The target is sulfurtransferase complex subunit TusB, from a Theionarchaea archaeon.

Target sequence: MLYIVNKSPYSSHSLESCLKIAKEGDSVLLIEDGVLGVSHELVSKTQEKGISVYVLEADAHARGIQSPIPVVDYGGFVDLVAADGVVTWS

Starting minibinder: MHSSSSSSSSSEIREAIEIVLRIYELFLRRISASGDSLNSPEVIRKKKKLKKKLKSFLTANGVPPDESIKELLRD

Predicted structure:
């Protein structure tokens, strides 16, 4: 399952709530303001559960963020959406 | 199992199609907003690559391009 998170973990519980239901082998893609959370402890906790976490390059770039986690472009976004079932988590 | 359970797959496919089309629309808006030339080699390459992925995804999911999809993907 691919979860798309578009809200910052500093201002929303979206990523925290997503972590409660996501399982090993699932993926999370941070988009829009969700990219502000690239250094948040919830990302490390998500990765510890065996969940892949990605950041949309365009949204990180627009916000001046250097991502320590894997980055995908719009083509990679399409690839993630095509590979699994999709849920927008907000 | 059987085609009768396809309603769940159909809902997921429909959502995925909507997201994929929005991805291309967002890409086009970013190019327009960034001030990059539409004729730059990098922009042309990224646009061509993304458009090919979108067409392949839509075809694989049985979505024939209608006129609005054709217009969106033409540029």
């Amino acid at each position: 399952m691919l979860y798309i998170v578009n809200k910052s973990p500093y201002s929303s519980h979206s990523l925290e709530s997503c972590l409660k239901i996501a399982k090993e082998g699932d993926s999370v893609l941070l988009i829009e303001d969700g990219v502000l959370g690239v250094s948040h402890e919830l990302v490390s906790k998500t990765q510890e559960k065996g969940i892949s976490v990605y950041v949309l390059e365009a949204d990180a770039h627009a916000r001046g963020i250097q991502s320590p986690i894997p980055v995908v472009d719009y083509g990679g976004f399409v690839d993630l959406v095509a590979a699994d079932g999709v849920v927008t988590w907000s | 199992m059987h085609s009768s359970s396809s309603s769940s797959s159909s809902s997921e496919i429909r959502e995925a199609i909507e997201i994929v089309l929005r991805i291309y629309e967002l890409f086009l808006r970013r190019i327009s907003a960034s001030g990059d030339s539409l004729n730059s080699p990098e922009v042309i390459r990224k646009k061509k690559k993304l458009k090919k992925k979108l067409k392949s995804f839509l075809t694989a999911n049985g979505v024939p391009p209608d006129e609005s999809i054709k217009e969106l993907l033409r540029d």

None of these binders has been made or tested, so every structure and binding effect here is a prediction.

In round 1, incorporating R30->D and S56->N into the binder is predicted to boost affinity greatly. On helix 1, R30 forms a salt bridge with target D59 but sits near the positive target R63. D30 still touches target A58, and it adds packing and a hydrogen bond with target Y74, which may outweigh its own repulsion from D59. The binder shifts, bringing its R22 against target W89. Position 56, on helix 2, makes no lasting contact either way, so D30 is the likelier cause, though it is not tested alone. This variant becomes the template, the design that further edits build on.

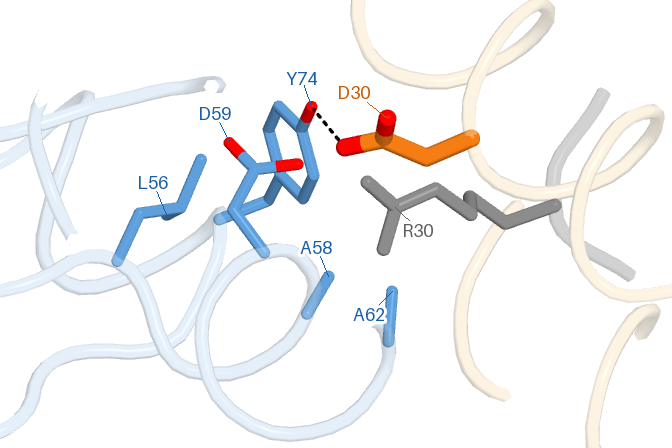
R30->D, with the old side chain in gray, the new one in orange, and target L56, A58, D59, A62 and Y74 in blue. Each close-up shows one of several predicted models, with close polar atoms joined by dashes; a bond that most other predictions lack is treated as absent in the text.

Round 2's variant, with I19->T and L26->R, is predicted to perform worse against the target than the template. Both edits lie on helix 1. I19 rests on target V81 and V87, while the smaller, polar threonine meets F77 in a shifted pose. R26 gives up leucine's contacts with target E32 and W89, but pairs with D59 and hydrogen-bonds to Y74. Those new bonds look favorable, so the loss of hydrophobic bulk at 19 is a plausible cost.

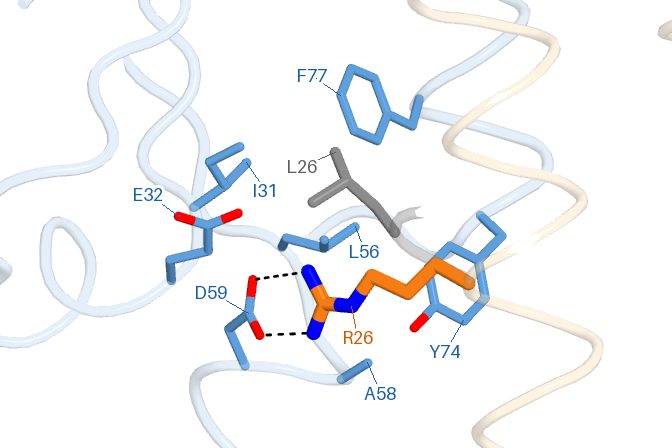
L26->R among target E32, D59, Y74 and F77.

Given K46->L and L50->F in round 3, binding is expected to be sharply diminished. On the template's helix 2, L50 leans on target Y74 and K46 has no stable partner. The variant cannot be placed reliably on the target, so there are no new contacts to read. Crowding by the larger ring at 50 is only a guess.

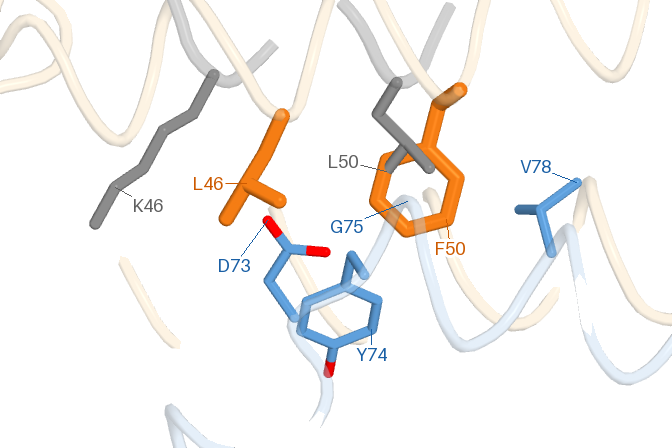
L50->F and K46->L, laid onto the template's pose beside target D73, Y74, G75 and V78.

Round 4 makes L26->F and K49->E, and the predicted consequence is much weaker binding. L26 reaches target E32, Y74 and W89, whereas phenylalanine keeps only Y74. The binder shifts, and its R22 also leaves target W89. Since position 49 on helix 2 stays clear of the target, the rigid ring at 26 may simply fit less well than leucine.

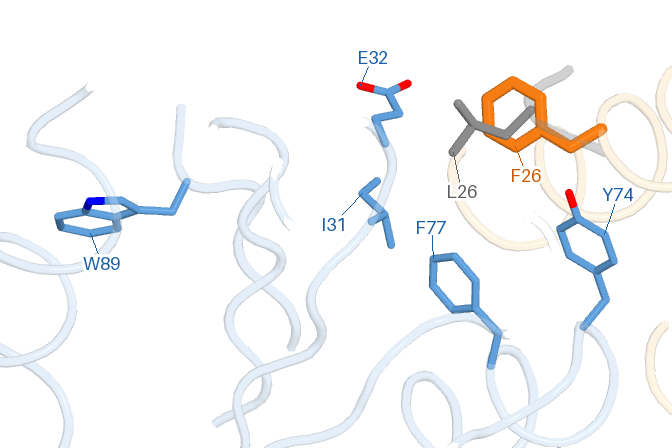
L26->F with target I31, E32, Y74, F77 and W89.

The round 5 mutant, carrying L26->R and L50->F, is expected to bind far less avidly than the template. R26 again bonds with target D59 and Y74, and F50 spreads beyond target Y74 to G75 and V78. Meanwhile, binder I19 slides from target V81 and V87 to I4, F77 and V86. The contacts show no obvious fault, but both variants containing F50 fare badly, which casts suspicion on the extra bulk there.

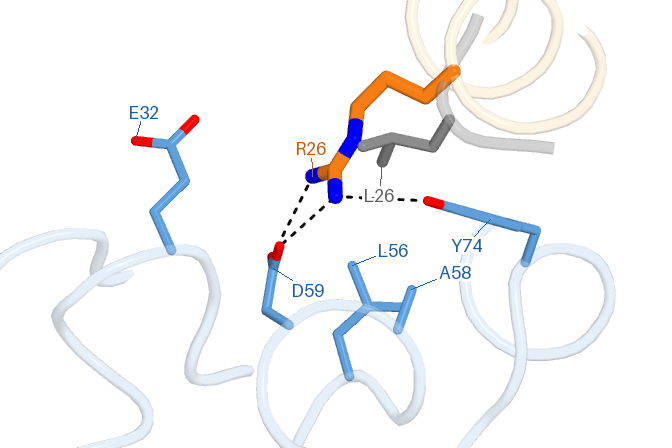
L26->R near target E32, A58, D59 and Y74, with the old binder laid onto the new pose.

In round 6, incorporating I23->F and F27->K is predicted to reduce affinity steeply. On helix 1, I23 nestles among target Y74, F77 and V78, and F27 lies against that same tyrosine. No dependable bound structure emerges for the variant. A bulky ring at 23 and a charge at 27 could each disrupt this hydrophobic patch.

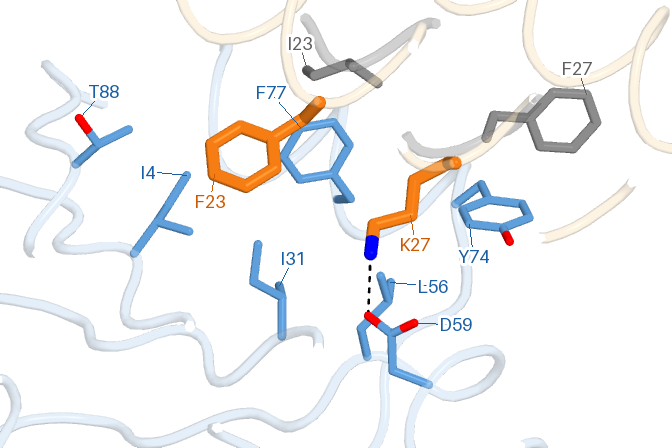
I23->F and F27->K, with target residues including L56, D59, Y74 and F77.

Against the target, round 7's variant with V20->I, K46->L and I69->V is computed to perform worse than the template. The longer I20 on helix 1 reaches target V78 and V81, where valine has no lasting contact. Positions 46 and 69, the latter on helix 3, stay out of the interface. However, binder L26 loses target W89 and its backbone hydrogen bond to target Y74, so the new packing may come at the expense of fit farther along the helix.

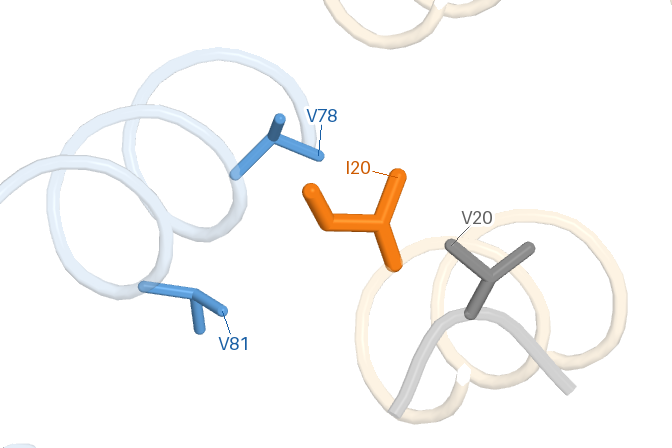
V20->I beside target V78 and V81.

Given L26->F, F27->L and R29->V in round 8, the expectation is greatly diminished binding. As before, F26 retains only target Y74. L27 still touches that tyrosine but lacks F27's backbone hydrogen bond to it, and V29 cannot replace R29's salt bridge with target E32. Each edit takes something from helix 1, and their shares of the loss cannot be separated.

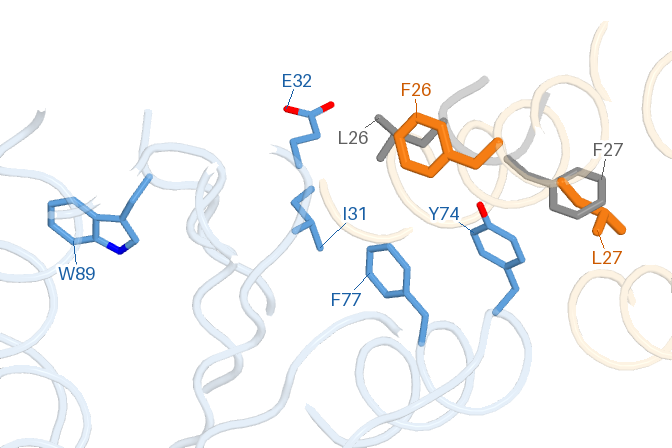
L26->F and F27->L with target E32, Y74, F77 and W89.

Round 9 combines R22->L, D30->E and L50->I, with severely weakened binding as the modelled consequence. Position 22 trades target W89 for I31, and I50 adds target V78 to its Y74 contact. E30 keeps aspartate's charge but, being one carbon longer, appears to miss the hydrogen bond to target Y74. Binder I23 comes off Y74 too, suggesting that a looser hold on this tyrosine is part of the problem.

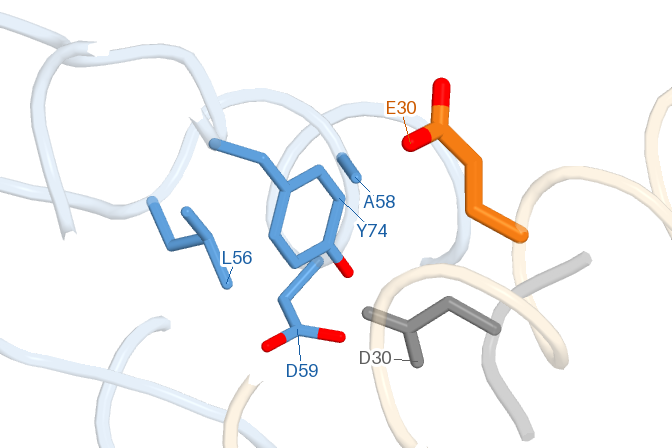
D30->E among target L56, A58, D59 and Y74.

Round 10's mutant, with R29->A, K53->L and F57->H, is predicted to bind much less avidly than the template. A29 forfeits the salt bridge to target E32, and L53 the one to target D79, touching V81 instead. Farther along helix 2, F57 covers target V81 and A82, but the more polar histidine only grazes V86. The binder adopts a different pose, plausibly because both helices lose anchors at once.

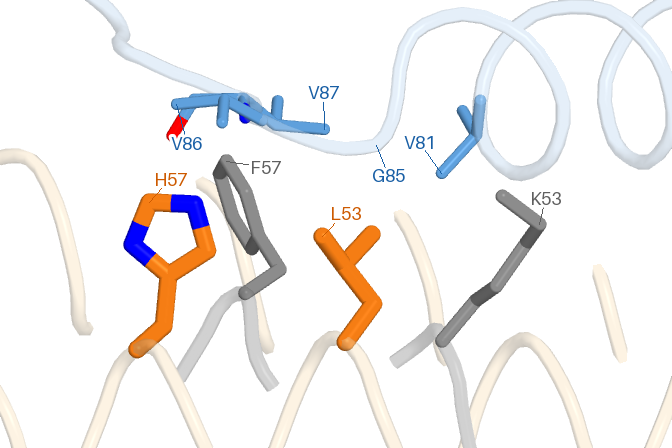
K53->L and F57->H near target V81, G85, V86 and V87, with the old binder laid onto the new pose.

Incorporating R22->W and I23->W in round 11 is expected to cut affinity sharply. In the template, R22 lies on target W89 and I23 fits against target Y74, F77 and V78. The variant's placement is too uncertain to interpret. Together with round 6, this suggests that position 23 has little room for an aromatic ring, although neither round changes it alone.

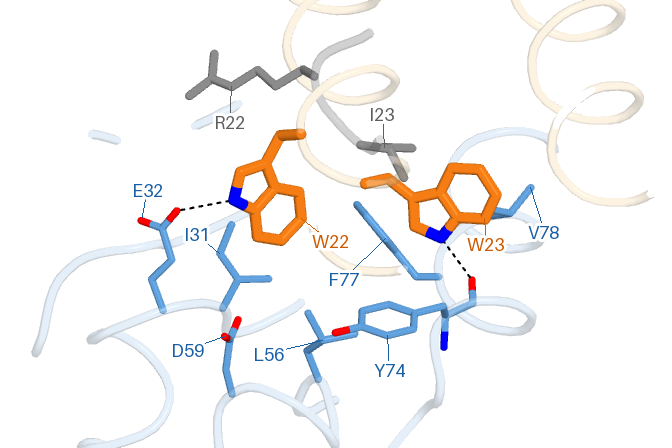
I23->W and R22->W, with target residues including E32, Y74, F77 and V78.

In round 12, the variant with L26->R, L54->I and D75->Q is predicted to perform better against the target than the template. R26 exchanges leucine's contacts with target E32 and W89 for a salt bridge to D59, while packing against and hydrogen-bonding to Y74. A positive charge makes sense so near both target D59 and binder D30. As the pose shifts, binder E15 gains hydrogen bonds to target T88, and binder I19 moves to target I4, F77 and V86. On helix 2, I54 only brushes target V78, which leucine sits against, and the binder's terminal residue 75 has no regular contact before or after.

R26 makes the same bonds in rounds 2 and 5, so they do not guarantee a gain. Perhaps the accompanying edits mask its benefit there, or perhaps I54 or Q75 helps here in a way the contacts do not reveal. All three edits carry forward into the new template.

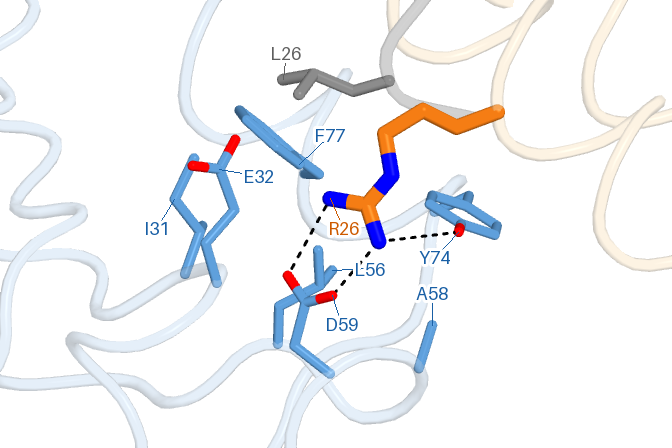
L26->R with target E32, L56, A58, D59 and Y74.

Given V20->I, K46->L and K53->L in round 13, predicted binding is heavily diminished. K53 lies over target G75 and pairs with D79, whereas leucine settles among target F77, V78, V81 and A82. L46 now meets target Y74, but I20 only skims F77 and V81, the latter a firmer contact for valine. In the shifted pose, binder I19 loses target F77 and V86, and binder E15 loses its bond to the backbone of target T88. Swapping a salt bridge for greasy contacts seems to pull helix 1 out of place.

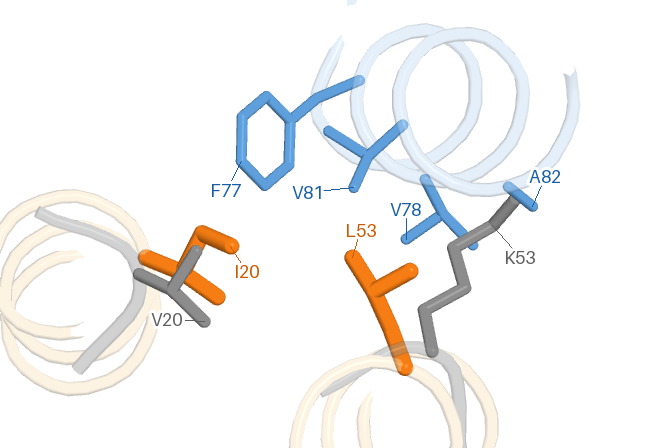
K53->L and V20->I beside target F77, V78, V81 and A82, with the old binder laid onto the new pose.

Round 14 brings R14->Q, V20->I and K53->L, and the computed consequence is far weaker binding. Position 14 on helix 1 does not engage the target in either form. L53 again abandons target D79 for V78, V81 and A82, I20 makes only glancing contact, and binder E15 and I19 suffer the same losses. The damage therefore does not require K46->L. Losing K53 is the common thread with rounds 10 and 13, though I20 may contribute.

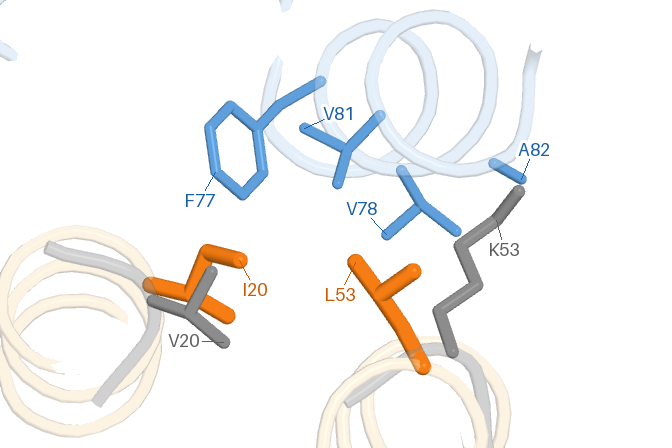
K53->L and V20->I with target F77, V78, V81 and A82, the old binder superimposed on the new pose.

The round 15 mutant, with I23->V, K49->R and I69->V, is expected to bind about as avidly as the template. V23 keeps target Y74 and F77 but lets go of V78, which binder I54 now packs against, perhaps in compensation. Positions 49 and 69 remain off the interface. A slightly smaller branched side chain seems tolerable at 23, but the template stays unchanged.

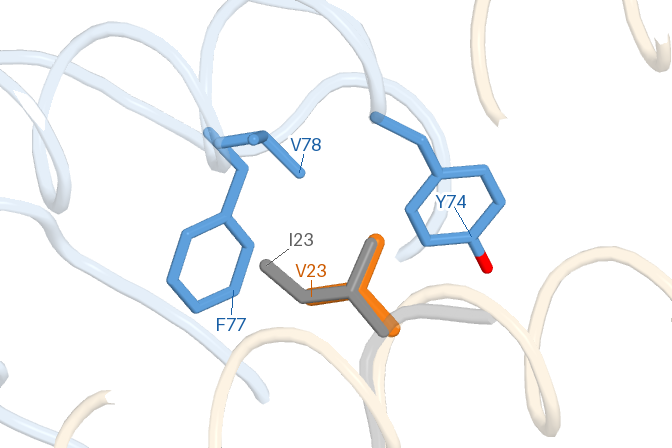
I23->V against target Y74, F77 and V78.

In round 16, incorporating G35->R and D36->L is predicted to leave affinity essentially unaltered. Both positions sit in a binder loop with no persistent target contact before or after, which probably explains why such large chemical changes matter so little. Neither edit is kept.

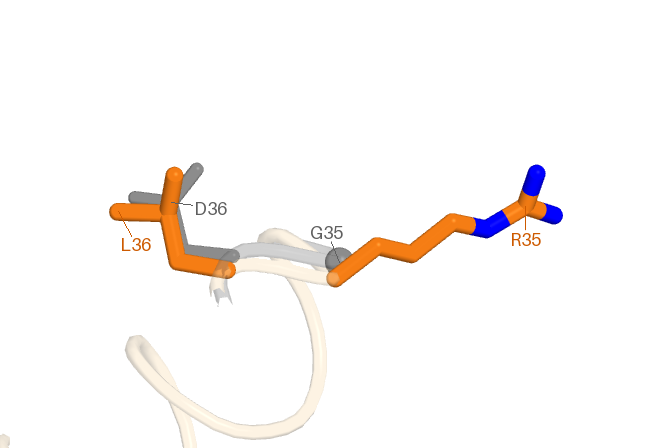
G35->R and D36->L, with no target residue near enough to draw.

The best design overall is the round 12 template, which carries L26->R, R30->D, L54->I, S56->N and D75->Q. It is predicted to bind far better than the starting minibinder, with a confidently modelled interface.

Final sequence: MHSSSSSSSSSEIREAIEIVLRIYERFLRDISASGDSLNSPEVIRKKKKLKKKIKNFLTANGVPPDESIKELLRQ

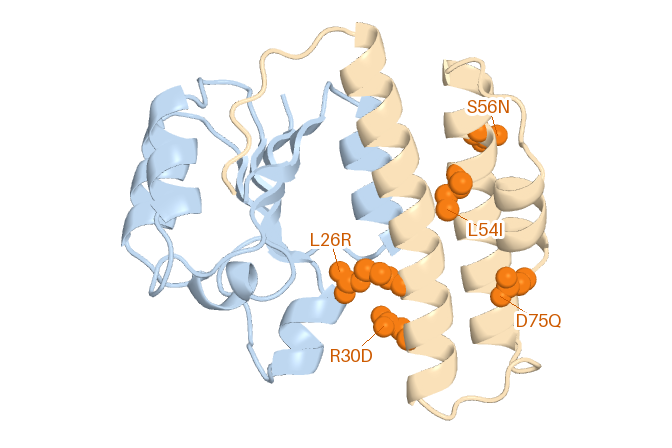
The whole final complex, with the target in pale blue, the binder in pale orange and the side chains that differ from the start as orange spheres.

For this target, the predictions favor a binder that surrounds Y74 and covers the hydrophobic surface beside it. Binder I23, F27 and L50 supply nonpolar packing around the tyrosine, while R26 and a short aspartate at 30 hydrogen-bond to it, with R26 also pairing with target D59. Nearby, the favored side chains are hydrophobic: I19 against target I4, F77 and V86, a small V20 against target V81, and F57 over target V81 and A82. Polar anchors complete the interface, with K53 pairing with target D79 and E15 bonding to target T88.

What to avoid is less certain, because every edit comes with others. Still, the predictions disfavor variants with aromatic rings at 23, 26 or 50, threonine at 19, lysine at 27, or longer side chains at 20 or 30. They also favor keeping the positive charge at 53, even where a leucine would find more hydrophobic surface to touch.